User: The target is the C-terminal domain of an Arcobacteraceae protein annotated as related to the cell division protein FtsZ, and the binder is a nanobody.

Target: MSLDTAKNDLQDLQTILSKIGRVAGYVKVFNVEDNITSDIQKEFSNEVKSAKGIYLEFEILPTSSIVAVNDVMCFINNNIDENCEVIFTTQTNEDLPQNSIKCKILFTGLV

Starting nanobody: QLQLVESGGGLVQAGGSLRLSCTASGRALTMGWFRQGPGKEREFVASISWSGGTIYYADSVKGRFTISRDNAKNTLYLQMNSLKSEDTAVYYCAKIRTFSGPIPPDSPNFVNVWGKGTRVTVSS

The two are predicted to dock like this:
Amino acid sequence: MSLDTAKNDLQDLQTILSKIGRVAGYVKVFNVEDNITSDIQKEFSNEVKSAKGIYLEFEILPTSSIVAVNDVMCFINNNIDENCEVIFTTQTNEDLPQNSIKCKILFTGLV
Amino acid sequence: QLQLVESGGGLVQAGGSLRLSCTASGRALTMGWFRQGPGKEREFVASISWSGGTIYYADSVKGRFTISRDNAKNTLYLQMNSLKSEDTAVYYCAKIRTFSGPIPPDSPNFVNVWGKGTRVTVSS
Repeated sequence: MSLDTAKNDLQDLQTILSKIGRVAGYVKVFNVEDNITSDIQKEFSNEVKSAKGIYLEFEILPTSSIVAVNDVMCFINNNIDENCEVIFTTQTNEDLPQNSIKCKILFTGLV
Repeated sequence: QLQLVESGGGLVQAGGSLRLSCTASGRALTMGWFRQGPGKEREFVASISWSGGTIYYADSVKGRFTISRDNAKNTLYLQMNSLKSEDTAVYYCAKIRTFSGPIPPDSPNFVNVWGKGTRVTVSS
């Protein structure tokens, strides 16, 4: 991550973290064949609709396809409130098990 | 609700320059410009992060257009130099979802808020 990228992430994160309200989320490791969108819907259906801020980060192997990541990002983008600020981030992690994706999601500004 | 108001469009000769402005009614993290030419779909032009540290340009405008912003005034700019007839379009200011990584910000599907547009006509 370049210095400029780090500065962006910090300022953008401050915007998400400054939303007044409850917070929820998880860090979870999935197999690439899992339906990550369905898991988020099961755990956070109300939060997706009502959050004022969302931070979504995927860690993937350097050789991984991004199709599953794109599917989740499109789902979040299409289902959040128009005033919700959202940050999507993808990073590589060489230490992940084969065929796995690590998902970090934080919802802020919950009622 | 966030409001985006563009200005600075007009008629300009090929090879000329024009500067577009967009005033936002409040803070917006990632902002950018899209354009729609006659009979075409809306296409990405440029985007800039809040800090100005992450900037993207469409290949068709690289080297000719410069995006910038003034956060104290909530204003986004697009400096357009070496204009060509194919740059003729309605230019839209946009608040775009912030992302880092391999997903490019260039899809209209990731636009959160659109401005109403300002027309740029480049004559030969």

What is the site like?

Reply: It includes the target strand from Glu85 to Thr90, the loop before it, and helices around Asp12 and Asn77. All structures and binding effects here are predicted, not measured. Numbering is sequential along each chain; mutations are always in the binder, and the partners they touch are in the target.

User: What happens with Gly101 to Glu and Pro102 to Met?

Reply: Pro102 rests on Thr90, which Gly101 only grazes. The pair scores below the start, with no reliable pose. Glycine and proline may be shaping the binder loop.

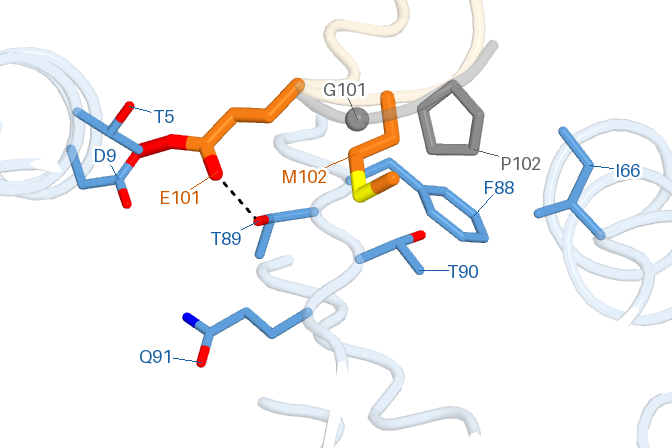
Gly101 to Glu and Pro102 to Met near target Thr90, with old side chains gray, new ones orange and target residues blue. Dashes in these pictures mark polar contacts in a single prediction; some don't hold up in repeat predictions, and the text doesn't count them.

User: And Gly52 to Asn with Asn109 to Ser?

Reply: Gly52 has no steady partner, while the Asn109 backbone hydrogen-bonds to Asn77. This trial is expected to hurt. Its placement is uncertain, so contacts cannot say why.

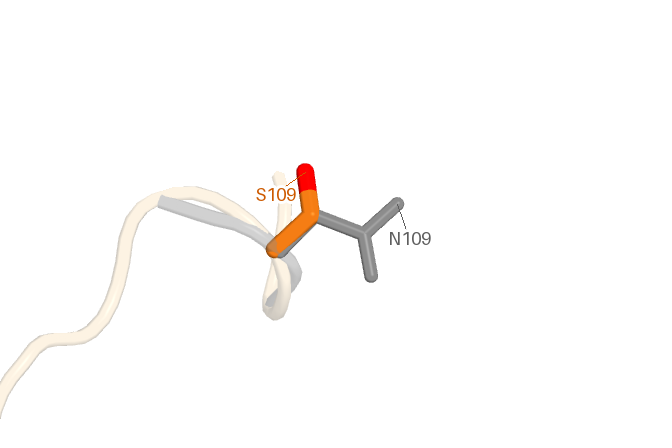
Asn109 to Ser, overlaid on the earlier pose, with no target residue near enough to draw.

User: What about Leu29 to Arg, Thr98 to Met and Ser100 to Leu?

Reply: Leu29 lies against Asp12, Thr15 and Glu85. Thr98 touches Ile87, and both it and Ser100 pair with the target strand through their backbones. The variant ranks lower and has no dependable pose; disturbed strand pairing is one possible cause.

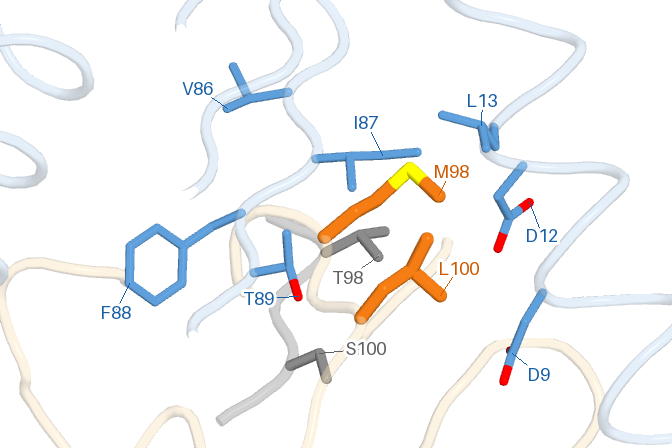
Thr98 to Met and Ser100 to Leu beside target Ile87, Phe88 and Thr89.

User: How do Arg97 to Gly and Ile103 to Phe fare?

Reply: Arg97 hydrogen-bonds to Asn77 and the Cys84 backbone and contacts Ile80, Val86 and Phe88; Ile103 brushes Asn70. The pair is predicted to be neutral, so the start remains the current lead. Gly97 makes little contact, while Phe103 reaches Ile66 and Thr90, perhaps compensating.

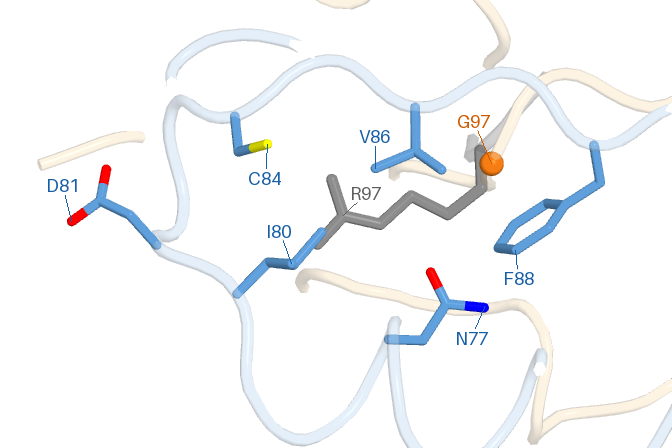
Arg97 to Gly among target Asn77, Ile80, Val86 and Phe88.

User: Leu29 to His and Pro102 to Asn?

Reply: Leu29 sits against Asp12, Thr15 and Glu85, and Pro102 against Thr90. The modelled interaction gets weaker, and no clear pose emerges. Polar replacements may pack less well.

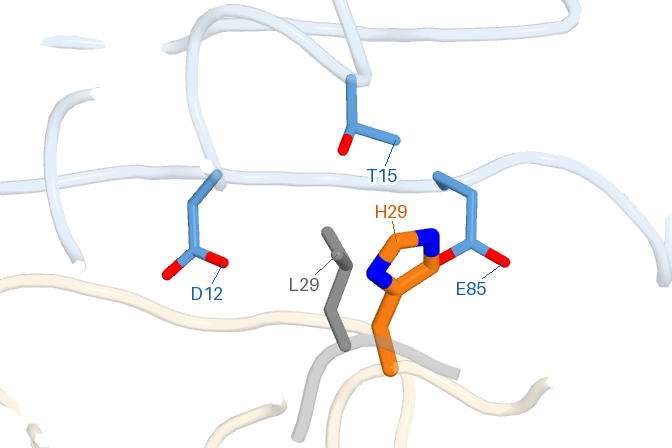
Leu29 to His near target Asp12, Thr15 and Glu85.

User: What of Arg27 to Asn with Thr54 to Asp?

Reply: Arg27 hydrogen-bonds to Thr15, and Thr54 has no lasting contact. The pair is predicted to be deleterious. Added negative charge might suit this acidic site poorly, but without a trustworthy pose that is speculation.

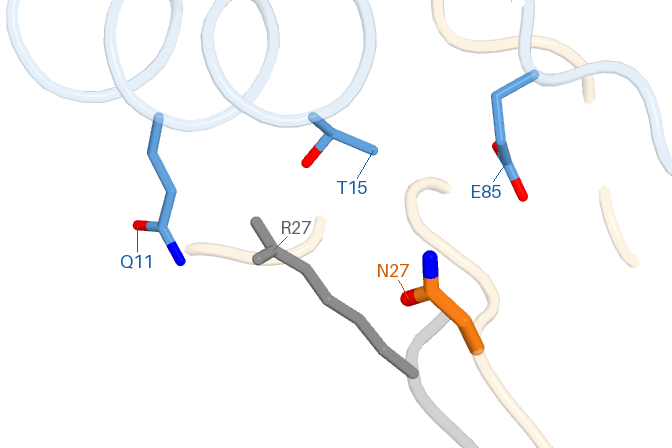
Arg27 to Asn near target Gln11, Thr15 and Glu85.

User: And Arg97 to Ser with Phe99 to Tyr?

Reply: Arg97 stretches between Asn77 and the target strand, and Phe99 leans on Phe88. This trial scores far above the start and becomes the current lead. Ser97 keeps the Asn77 hydrogen bond and the packing against Val86 and Phe88. Tyr99 extends its contacts to Thr89 and Thr90, hydrogen-bonding to the latter. Binder Lys95 trades its Glu85 salt bridge for a bond to the Glu82 backbone. Less bulk at 97 and the tyrosine hydroxyl may together seat the loop better, though neither is tested alone.

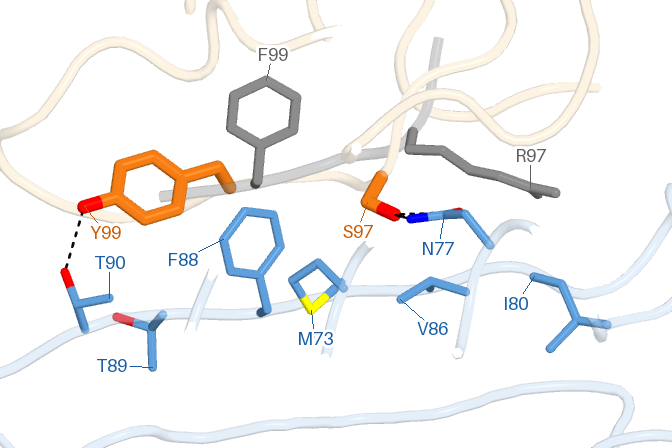
Arg97 to Ser and Phe99 to Tyr beside target Asn77, Phe88 and Thr90.

User: What about Ser100 to Thr, Asn109 to Gly and Phe110 to Leu?

Reply: In the current lead, Ser100 bonds to Asp9 and the strand, Asn109 touches Cys74 and Asn77, and Phe110 covers Asn70, Met73 and Phe88. The variant ranks about level and is not kept. The backbone bonds survive and Leu110 still meets Met73 and Phe88, which probably explains the tolerance.

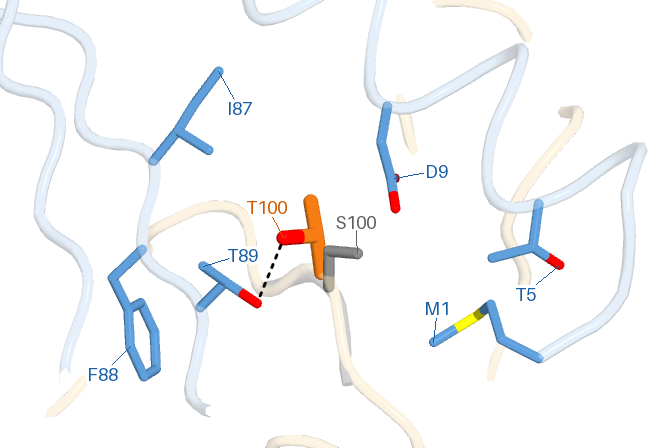
Ser100 to Thr near target Asp9, Phe88 and Thr89.

User: Ser97 to Met and Asn109 to Arg?

Reply: Ser97 bonds to Asn77 beside Val86 and Phe88, and Asn109 rests on Cys74. The modelled interaction gets much weaker. Met97 adds contacts with Met73 and Ile76 but loses the hydrogen bond, while Arg109 keeps the old partners. Binder Tyr99 and Ser100 lose contacts with Thr89, suggesting that extra bulk shifts the loop.

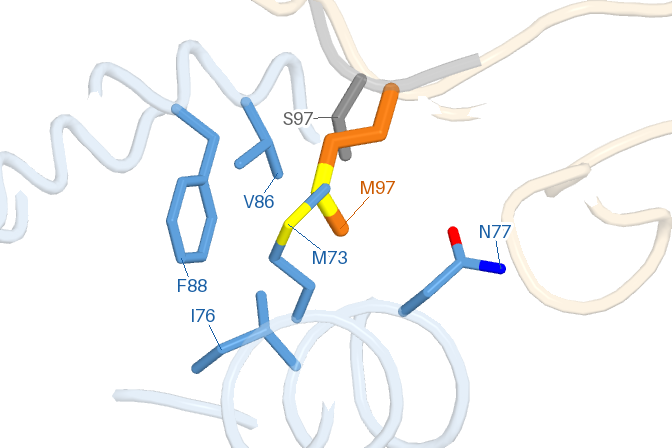
Ser97 to Met among target Met73, Ile76, Asn77 and Phe88.

User: What if Ser97 to Met comes with Ser100 to Tyr?

Reply: The serines hydrogen-bond to Asn77 and Asp9, respectively. This pair scores below the current lead. Tyr100 bonds to Asp12 and the Asp9 backbone, but Met97 again lacks the Asn77 bond, and binder Asn112 loses that partner too. The weakened hold on Asn77 may outweigh the additions.

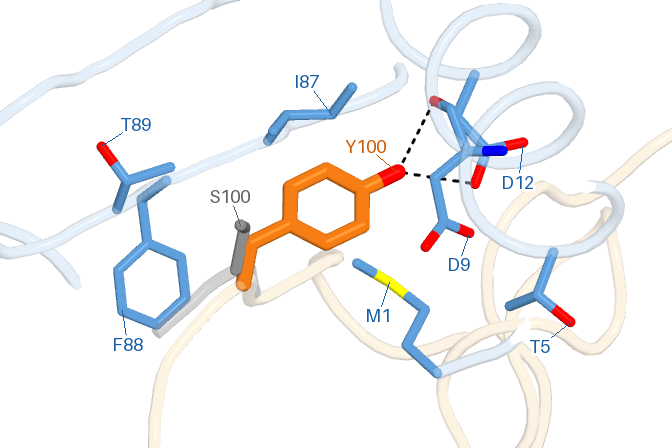
Ser100 to Tyr near target Asp9, Asp12 and Ile87.

User: How about Lys95 to Phe, Tyr99 to His and Ser100 to Arg?

Reply: Lys95 bonds to the Glu82 and Cys84 backbones, Tyr99 spans Phe88 to Thr90, and Ser100 bonds to Asp9. The trial is expected to hurt badly. Arg100 forms a salt bridge with Asp9, but Phe95 hardly reaches the target loop, and His99 packs only against Phe88, though it still bonds to Thr90. Losing the lysine's bonds and the larger ring plausibly costs more than the bridge returns.

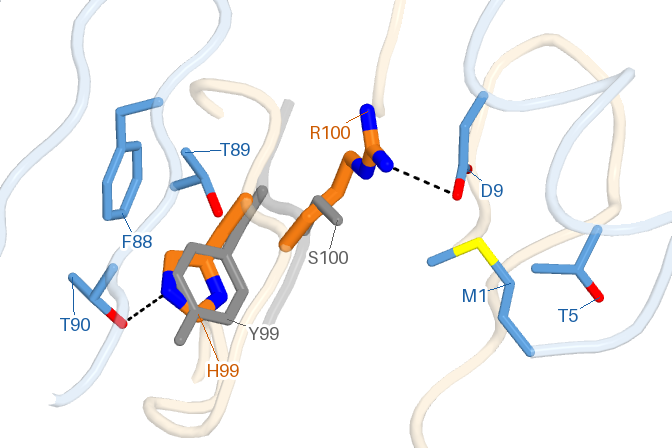
Tyr99 to His and Ser100 to Arg near target Asp9, Phe88 and Thr90.

User: Ser51 to Phe and Asn109 to Gly?

Reply: Ser51 skims Gln11, and Asn109 contacts Cys74 and Asn77. The modelled interaction is essentially unchanged, and the current lead stays. Phe51 meets Gln11 and Asp12, perhaps offsetting the lost Cys74 contact, while Gly109 keeps the backbone bond to Asn77, which needs no side chain.

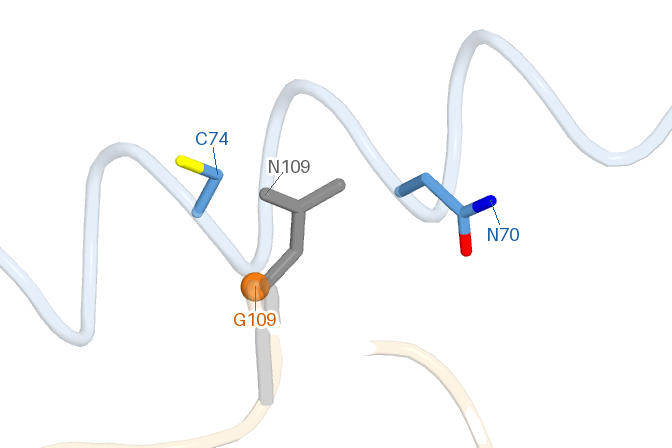
Asn109 to Gly beside target Asn70 and Cys74.

User: And Ile103 to Tyr with Asn109 to Asp?

Reply: Ile103 only grazes Ile66, while Asn109 lies against Cys74 and bonds to Asn77. The pair ranks higher and is carried forward. Tyr103 packs against Ile60, Ile66 and Thr90, and Asp109 adds contact with Asn70 and a backbone bond to Cys74. The gain could come from covering the hydrophobic patch, fitting the helix more closely, or both.

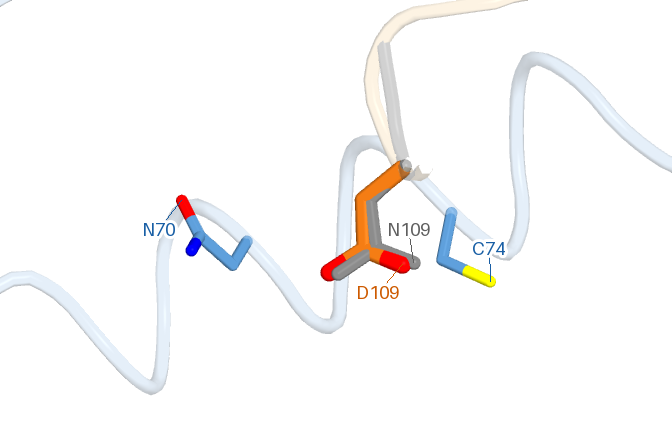
Asn109 to Asp beside target Asn70 and Cys74.

User: What happens with Ala28 to Thr, Ser97 to Phe and Tyr103 to Pro?

Reply: Ala28 brushes Glu85, Ser97 bonds to Asn77, and Tyr103 covers Ile60 and Ile66. The combination is predicted to be strongly deleterious. Thr28 stays peripheral, Phe97 gains packing but loses the hydrogen bond, and Pro103 has no steady partner. Crowding at 97 and the uncovered patch are both plausible causes.

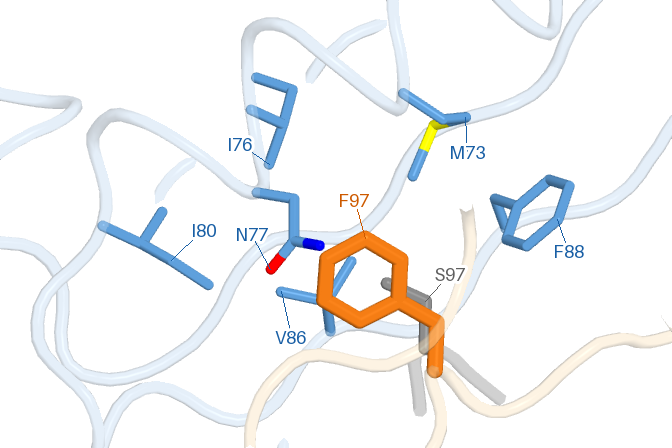
Ser97 to Phe among target Met73, Asn77, Ile80 and Phe88.

User: Ser51 to Gln, Lys95 to Val and Tyr99 to Leu?

Reply: Ser51 now hydrogen-bonds to Asn8, Lys95 to the target loop, and Tyr99 to Thr90. The variant ranks far lower and cannot be placed reliably. Valine and leucine side chains cannot form hydrogen bonds, which may account for the drop.

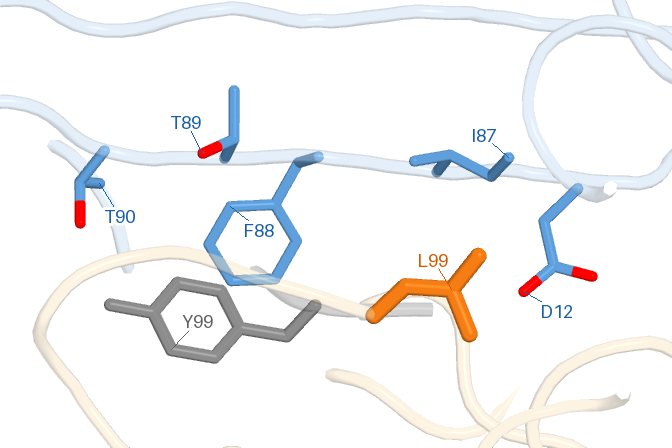
Tyr99 to Leu near target Phe88, Thr89 and Thr90.

User: What of Thr98 to Val, Ser100 to Tyr and Asn112 to Phe?

Reply: Thr98 and Ser100 pair with the target strand, while Asn112 bonds to the Asn77 backbone and touches Ile80. This trial scores far below the current lead. The pose is uncertain, but the new rings may be too bulky for these close contacts.

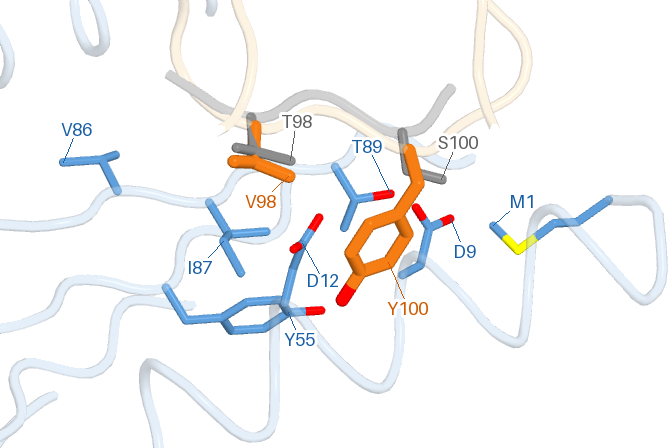
Thr98 to Val and Ser100 to Tyr near target Asp9, Val86 and Ile87.

User: How do Ser51 to Phe, Ser97 to Tyr and Gly101 to Asp fare?

Reply: Ser51 bonds to Asn8, Ser97 bonds to Asn77, and Gly101 skims Thr90. The modelled interaction gets far weaker, with no convincing pose. Phe51 appears in an earlier neutral trial, so suspicion falls more on bulk at 97 or the lost glycine.

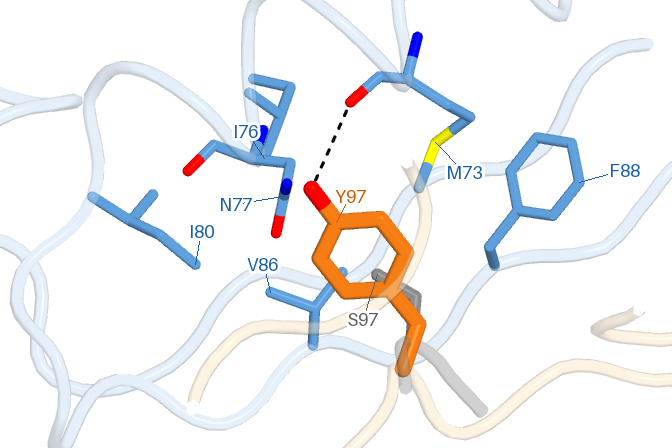
Ser97 to Tyr among target Met73, Asn77, Val86 and Phe88.

User: And Arg27 to Ser, Ala28 to Gly and Phe110 to Tyr?

Reply: Arg27 now just brushes Thr15 and Glu85, Ala28 grazes Glu85, and Phe110 lies on Asn70, Met73 and Phe88. The set is predicted to be beneficial and becomes the current lead. Tyr110 retains that packing and adds a hydrogen bond to Asn70 and a backbone bond to Asn77, while Ser27 and Gly28 remain marginal. The hydroxyl is a likely contributor, though it is not isolated.

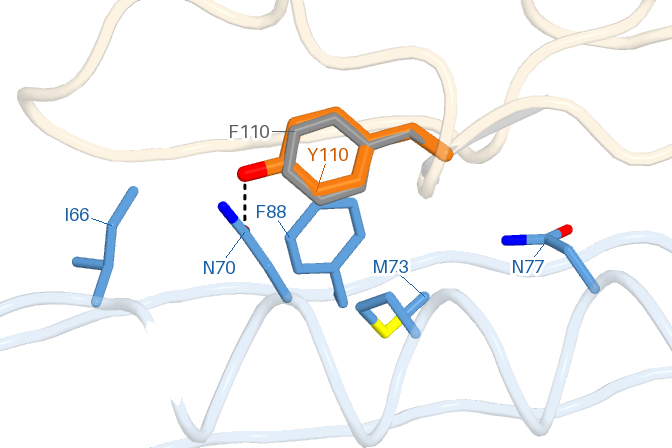
Phe110 to Tyr near target Asn70, Met73, Asn77 and Phe88.

User: Which design is best overall?

Reply: That one, which ranks far above the start and has a confidently predicted interface. It carries Ser27, Gly28, Ser97, Tyr99, Tyr103, Asp109 and Tyr110.

Final nanobody: QLQLVESGGGLVQAGGSLRLSCTASGSGLTMGWFRQGPGKEREFVASISWSGGTIYYADSVKGRFTISRDNAKNTLYLQMNSLKSEDTAVYYCAKISTYSGPYPPDSPDYVNVWGKGTRVTVSS

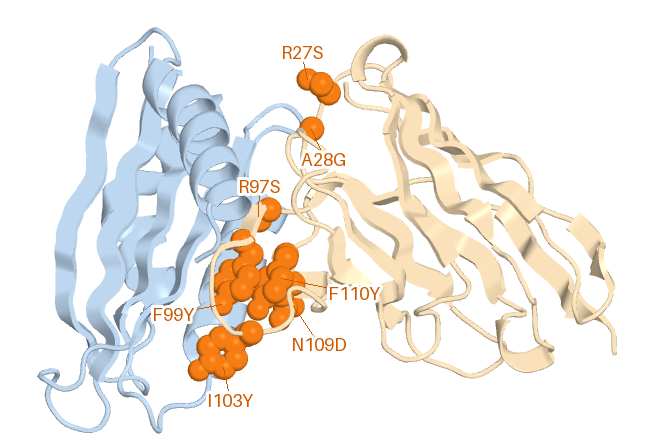
The final complex, with the target pale blue, the binder pale orange and side chains changed from the start as orange spheres.

User: What does this target want from a binder?

Reply: The predictions favor backbone pairing of binder positions 98 and 100 with the target strand, supported by a small polar residue at 97 that bonds to Asn77. They favor tyrosines at 99 and 110, which combine packing on target Phe88 with hydrogen bonds, an aromatic ring at 103 over target Ile60 and Ile66, and a compact residue such as Asp at 109. Binder Leu29 supplies hydrophobic packing, and Lys95 and Asn112 bond to the target backbone.

They disfavor variants with bulky hydrophobic or aromatic residues at 97, large side chains at 100, or replacements of binder Leu29, Lys95, Tyr99, Gly101 or Pro102. Because every trial combines mutations, these preferences for single positions remain inferences.